The target is a hemerythrin domain-containing protein from Hyphomicrobiales, with this sequence: MTSSETPQKSPVGDNAPAGVAVTLRHYLKEQGRFCDRLETMADLLPDGVDSRDCLLMAQNIVPLVKRAHDFEEHEVYPLLLAMPDMAEQMKATLERLRFEHLGDEEFASDLCLSLRQFVTEREQCNVESLAWMLRGFFEGLRRHIAFEREYLLPLVERHAA

The starting design was a 94-residue minibinder: SKEKRKEKAKKVIEILKERFDRIEKFAFKKLDDDDDDDDDDKKKKAKKKFRKAKNAKDVDAEDLEQLEIIKALLEFRKKLDKMEERILKKYLGD

Computed backbone of the complex, before any changes:
Amino acid sequence: MTSSETPQKSPVGDNAPAGVAVTLRHYLKEQGRFCDRLETMADLLPDGVDSRDCLLMAQNIVPLVKRAHDFEEHEVYPLLLAMPDMAEQMKATLERLRFEHLGDEEFASDLCLSLRQFVTEREQCNVESLAWMLRGFFEGLRRHIAFEREYLLPLVERHAA
Amino acid sequence: SKEKRKEKAKKVIEILKERFDRIEKFAFKKLDDDDDDDDDDKKKKAKKKFRKAKNAKDVDAEDLEQLEIIKALLEFRKKLDKMEERILKKYLGD
Repeated sequence: MTSSETPQKSPVGDNAPAGVAVTLRHYLKEQGRFCDRLETMADLLPDGVDSRDCLLMAQNIVPLVKRAHDFEEHEVYPLLLAMPDMAEQMKATLERLRFEHLGDEEFASDLCLSLRQFVTEREQCNVESLAWMLRGFFEGLRRHIAFEREYLLPLVERHAA
Repeated sequence: SKEKRKEKAKKVIEILKERFDRIEKFAFKKLDDDDDDDDDDKKKKAKKKFRKAKNAKDVDAEDLEQLEIIKALLEFRKKLDKMEERILKKYLGD
């Protein structure tokens, strides 16, 4: 009469860093695939880019990064900061990542407008500038998500139940 | 506080400038590619060609490509300036 009477007041397994880790992994993969699609688009500009695909990319770029950023800041960061031996080093790292989120969201917003301009006002679009904007964005995002994949995801997975 | 929000805006702007600086460095490398001249001489040559090329008929294909790169860099600078304005307005408020 034994382990079933052990207090189960800690909900760690039920409130599941494992669920947080799975979701984080999903967002990191989603962003990586999106970067691959942006790179393909940049390589095919201007004549190899389908207008419908371009408008879909423009429509999705801001929501895609914002969903990931919101999840990380509301679900991942509190979990990491609650770990007893990580708080000070982690605070500085997460603060830098918050600034990267904000910067990437601003960049994504501007890129959304530039992609729409390419489709609707092509003659007023500097295509070389657009290709460079795409590359600046996806290379920066790749570095951001690679850091999270290498250093944040293992910490969340290690504390999964 | 207003000072705290100003520091946040500065850091976001620093991130954006890092991203733009990487692209500008890449663009300048394209201008310097396959050339033994130092960077200063190359920039002087590009500026001279740009001022001289008020008429596109007087510019060969290589010079036209360099003019498009310079035009794209000016557009980058303009976009960065607008992003900075948006960020400052957002964080400092009106």

The site was a mostly helical face of the target, running from about Phe99 to Arg143. It offered the aromatic side chains of Phe99, Phe107 and Trp132, open patches at Gly103, Gly136 and Gly140, and charged residues such as Asp104, Glu106, Asp110 and Arg143. The binder lay against this face with its first and fourth helices. Every structure and every effect on binding described here is a prediction model's estimate, and none was measured.

Each candidate carried one mutation and was compared with the parent sequence, meaning the best design up to that point.

The first candidate, I87H, was predicted to weaken binding severely. The binder's Ile87, on the fourth helix, had packed against the target's Glu106. With histidine there, the model could not place the binder with confidence, so there were no reliable new contacts to compare. A polar, flat ring may be a poor substitute for a branched hydrocarbon at this spot, but that is only an inference. Ile87 stayed.

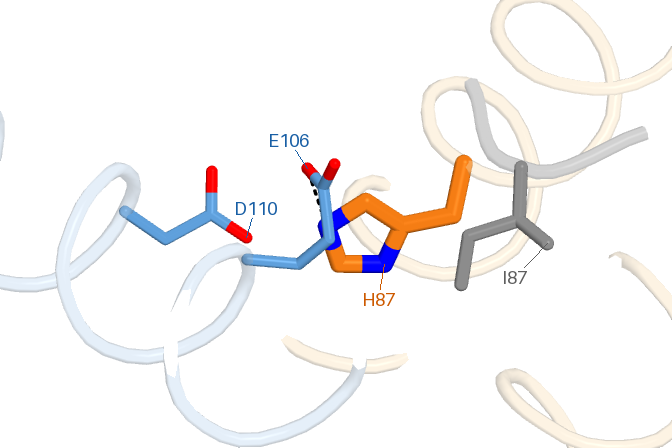
The I87H mutation beside the target's Glu106 and Asp110, with the old side chain in gray, the new one in orange and target residues in blue. The close-ups each come from a single predicted structure, whose polar contacts are dashed; only those that persist from model to model count as bonds in the text.

With A72G, predicted binding was improved. Ala72, also on the binder's fourth helix, had rested on the target's Glu128, Ser129 and Trp132. Glycine only grazed those residues and Asn126, but one turn along the helix, the backbone of the binder's Phe76 gained a hydrogen bond to the target's Ser129. Glycine usually costs a helix some stability, yet here removing a methyl group may have let the two surfaces settle closer together. This candidate became the parent sequence.

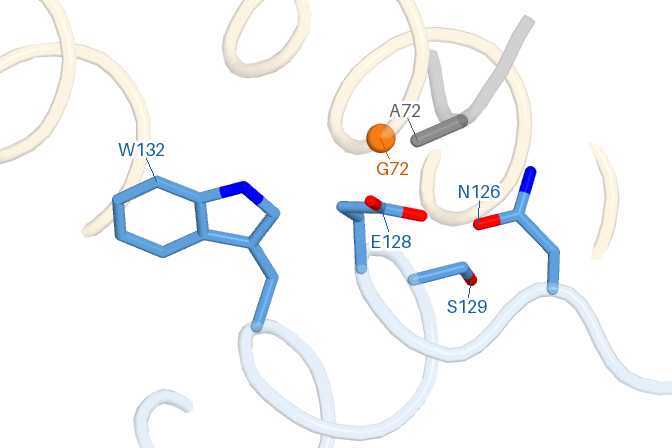
The A72G mutation with the target's Asn126, Glu128, Ser129 and Trp132.

R22G made the design less likely to bind, by the model. On the binder's first helix, Arg22 had packed against the target's Arg143, even though this brought two positive charges close together. Glycine removed the repulsion but kept no lasting contact with the target. The packing may have been worth more than the charge cost, or glycine may have loosened the helix. The parent sequence kept its arginine.

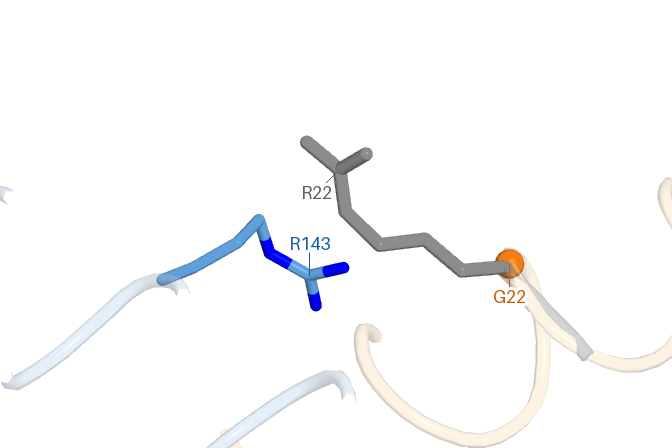
The R22G mutation and the target's Arg143.

Next door, I23V was predicted to strengthen binding. The binder's Ile23 had touched the target's Trp132, Arg135 and Gly136, whereas valine, one carbon smaller, touched only Trp132. Meanwhile the binder's Arg19 picked up packing against the target's Phe107. A plausible reading is that the shorter side chain kept the useful hydrophobic contact while letting the first helix seat better. Val23 joined Gly72 in the parent sequence.

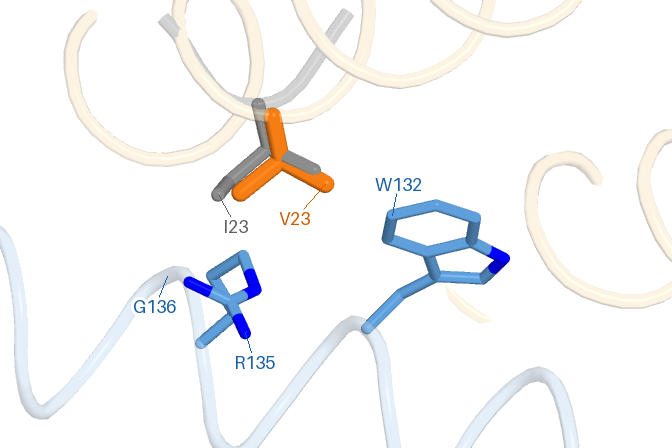
The I23V mutation with the target's Trp132, Arg135 and Gly136.

Predicted binding was sharply reduced by R19F. Arg19, on the binder's first helix, had formed a salt bridge with the target's Asp104 and packed on Phe107 and Gly140, close to the like charge of Arg143. Phenylalanine still packed against Asp104, Phe107 and Gly140, but it could not pair with the aspartate's charge. Setting a nonpolar ring against a carboxylate that had lost its partner probably explains much of the drop. Arginine, with a hydrocarbon stem for packing and a charged tip for pairing, was retained.

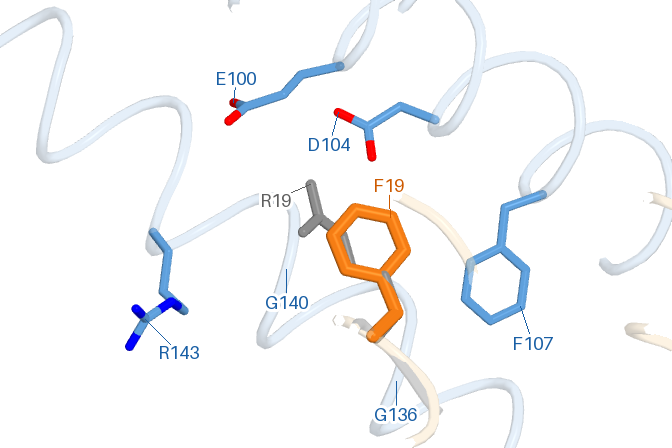
The R19F mutation among the target's Glu100, Asp104, Phe107, Gly136, Gly140 and Arg143.

E75N left predicted binding essentially unchanged. Glu75, on the binder's fourth helix, lay against the target's Ser129 and the loop residue Asn126. Asparagine kept both contacts and added a hydrogen bond to Ser129. Such a bond can be worth little when water could satisfy the same groups, which may have been the case here. The mutation was not carried forward.

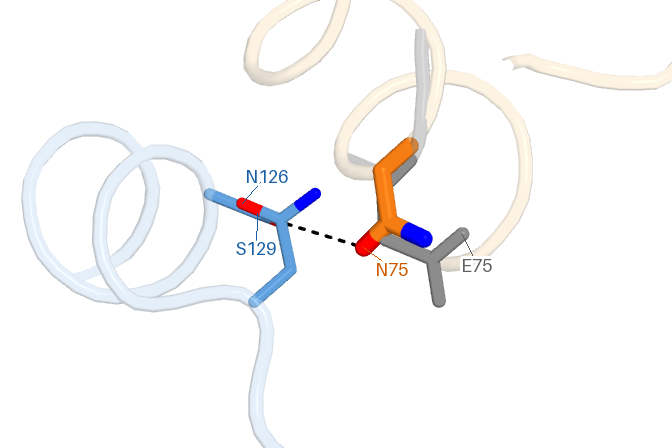
The E75N mutation beside the target's Asn126 and Ser129.

The model found the E68I candidate about as likely to bind as the parent sequence. The binder's Glu68 had only brushed the target's Glu128, and isoleucine packed against it more fully. Removing a negative charge near another might sound helpful, but the two had scarcely met, and a glutamate offers little hydrophobic surface to an isoleucine. Glu68 remained.

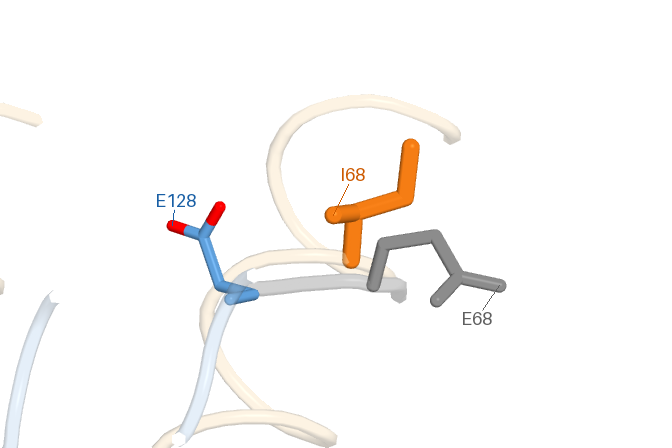
The E68I mutation and the target's Glu128.

F26M also made no clear difference to predicted binding. The ring of Phe26, on the binder's first helix, had packed on the target's Trp132 and Arg135. Methionine made only glancing contact with those two and Glu139, while the binder's Lys30 gained packing on Trp132. That new contact may have offset the loss, or the ring may have contributed little in the first place. The parent sequence stayed as it was.

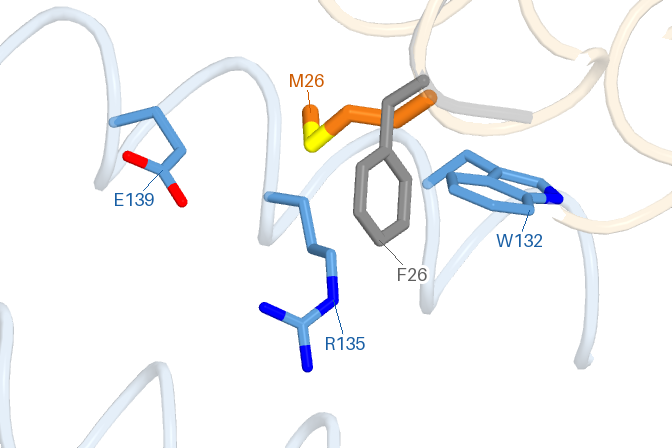
The F26M mutation with the target's Trp132, Arg135 and Glu139.

L16M was predicted to weaken binding greatly. Leu16, on the binder's first helix, sat over the target's Gly103 and against Phe107, and methionine touched the same two residues. The visible change was nearby, where the binder's Arg19 lost its packing on Phe107. The longer, unbranched side chain may have disturbed the fit around that ring, though the contacts alone hardly account for so large a drop. Leucine was kept.

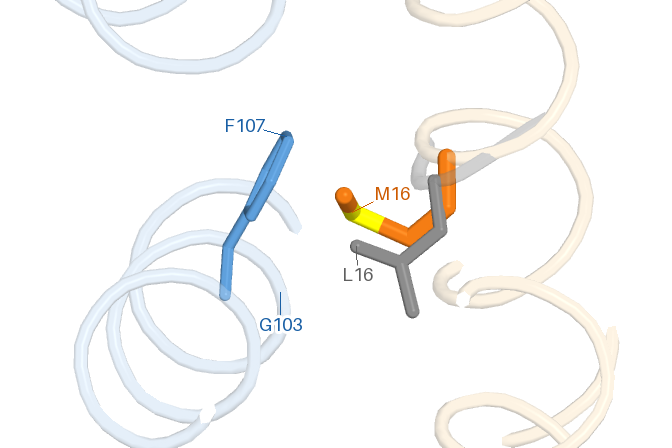
The L16M mutation beside the target's Gly103 and Phe107.

Reversing a charge with K8E had no appreciable effect on predicted binding. Lys8, near the start of the binder's first helix, had packed on the target's Phe99. Glutamate did so too, and it formed a salt bridge with the target's Arg98 while coming close to the like charge of Glu95. The attraction and repulsion may have cancelled, or both may have been weak at this end of the interface. The mutation was set aside.

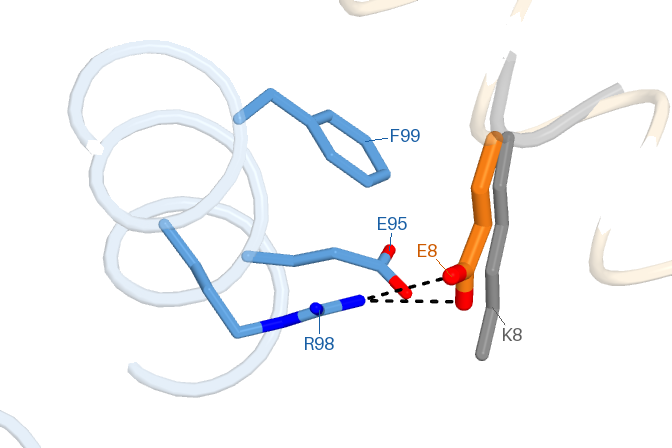
The K8E mutation with the target's Glu95, Arg98 and Phe99.

For E75A, predicted binding was again about level with the parent sequence. Cutting the binder's Glu75 back to alanine kept the contact with the target's Asn126 and gave up the one with Ser129. Together with the asparagine result, this suggested that neither the charge nor the side chain's contact with Ser129 mattered much. Glu75 stayed in place.

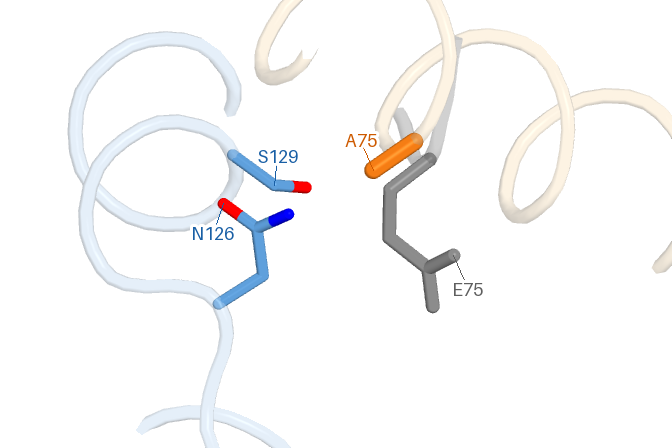
The E75A mutation beside the target's Asn126 and Ser129.

The M83L candidate was far less likely to bind, by the model. Met83, on the binder's fourth helix, had reached the target's Phe107 and Asp110. Leucine lost both and packed on Glu106 instead. On the first helix, the binder's Arg19 also lost its contact with the target's Phe107 and was no longer close to Arg143. Methionine's length and flexibility probably let it reach a ring that the shorter, branched leucine could not. Met83 was retained, and with L16M the lesson was that these two similar residues were interchangeable at neither position.

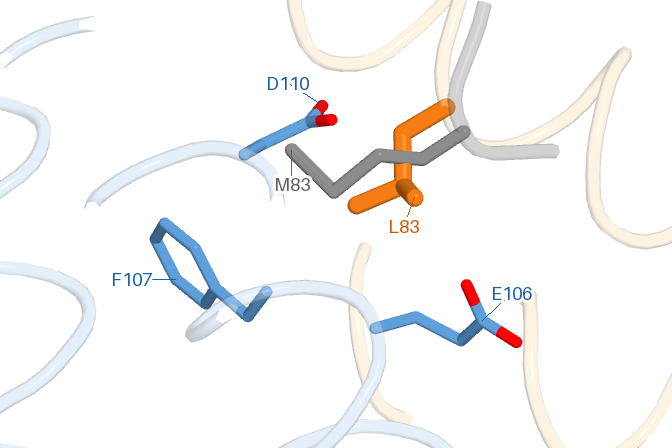
The M83L mutation with the target's Glu106, Phe107 and Asp110.

I15V improved predicted binding. Ile15, on the binder's first helix, had packed on the target's Arg96, Phe99 and Glu100. Valine kept Phe99 and Glu100 but traded Arg96 for Gly103, and the binder's Glu18 switched its salt bridge from the target's Arg96 to Arg143. The smaller side chain may have let the helix shift slightly, and the new pairing put a negative charge beside an arginine that had two binder arginines for neighbors. Val15 was carried forward with Val23 and Gly72.

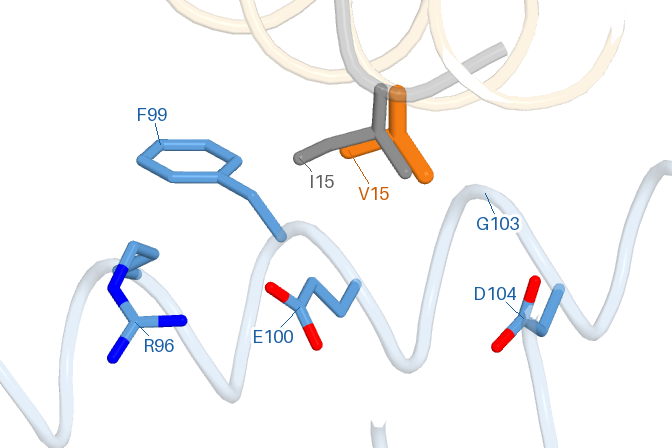
The I15V mutation among the target's Arg96, Phe99, Glu100, Gly103 and Asp104.

On this new parent sequence, E75L was predicted neither to strengthen nor to weaken binding. Like alanine, leucine touched the target's Asn126 and lost Ser129. Acidic, neutral polar, small and bulky hydrophobic side chains had now all fared alike at binder position 75, which suggests that it contributed little. Leucine was not adopted.

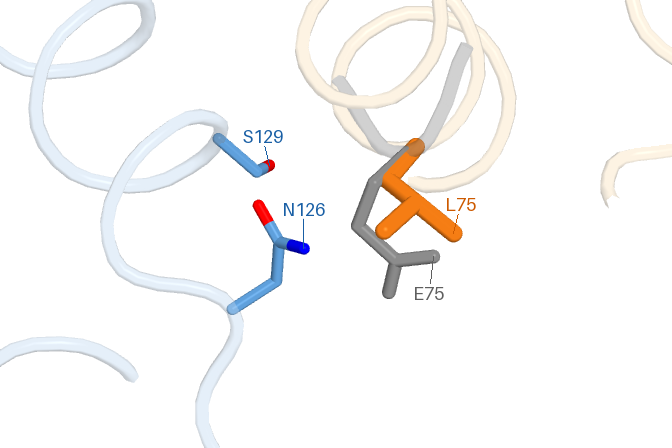
The E75L mutation beside the target's Asn126 and Ser129.

Predicted binding held steady with A27I. The binder's Ala27 packed on the target's Trp132 from the first helix, and isoleucine did the same without finding another partner. There was apparently room for the extra bulk but no reward for it, so alanine stayed.

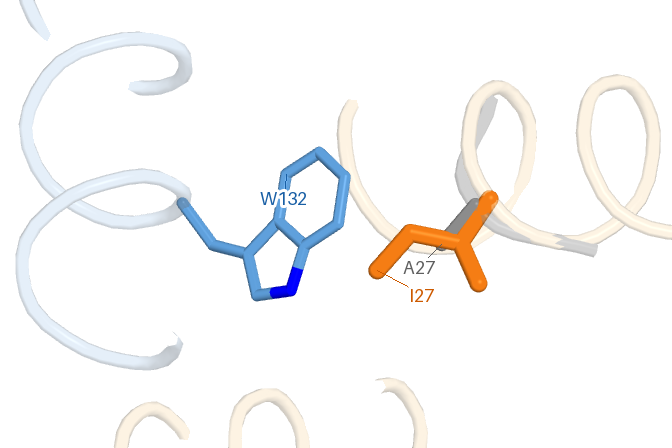
The A27I mutation and the target's Trp132.

K8E, tried again with Val15 present, once more left predicted binding about the same. This time the binder's Glu8 simply packed on the target's Phe99, as lysine had, with no charged partners. The same outcome with and without the Arg98 salt bridge suggests that charge mattered little here. Lys8 was kept.

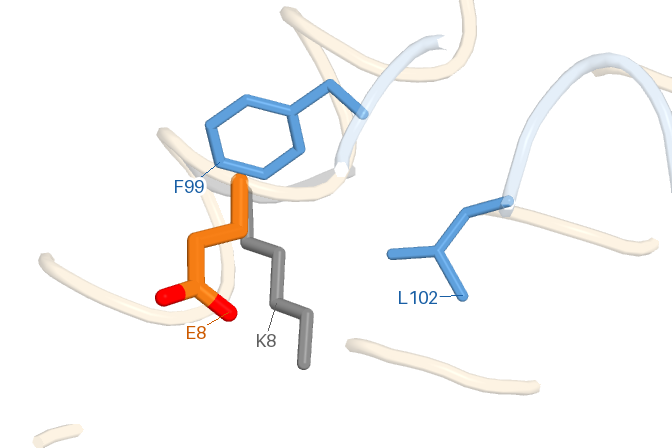
The K8E mutation with the target's Phe99 and Leu102.

The best design overall combined A72G, I23V and I15V. It had a confidently modelled interface and was predicted to be far more likely to bind than the starting design.

Its sequence was: SKEKRKEKAKKVIEVLKERFDRVEKFAFKKLDDDDDDDDDDKKKKAKKKFRKAKNAKDVDAEDLEQLEIIKGLLEFRKKLDKMEERILKKYLGD

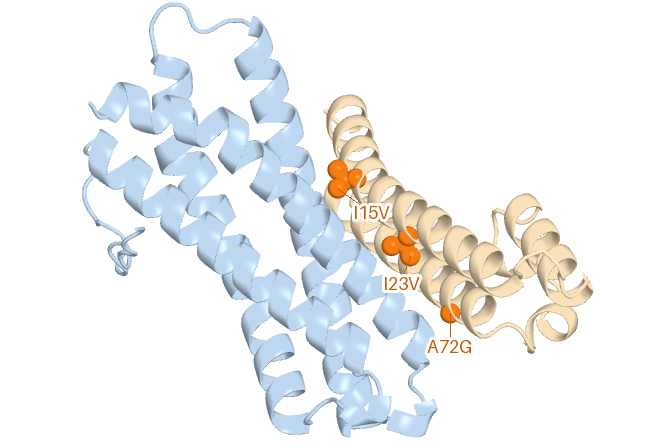
The whole final complex, with the target in pale blue, the binder in pale orange and the side chains that differ from the start as orange spheres.

For this target, the predictions favor a closely tailored fit around its Phe107. The binder positions that appear to carry this region are 16, best as leucine over the target's Gly103; 19, as an arginine that also pairs with the target's Asp104; and 83, as a methionine long enough to reach the ring. Nearby, they favor isoleucine at binder position 87 against the target's Glu106, and arginine over glycine at 22 against its Arg143.

Elsewhere the predictions favor slightly less bulk: valine at binder position 15 by the target's Phe99, valine at 23 against its Trp132, and glycine at 72 by its Ser129. Binder positions 8, 26, 27, 68 and 75 tolerated the replacements tried, but extra hydrophobic bulk or new polar contacts there brought no predicted gain. The changes to avoid, by the model, are a nonpolar ring at binder position 19, histidine at 87, glycine at 22, and seemingly mild swaps between leucine and methionine beside the target's Phe107.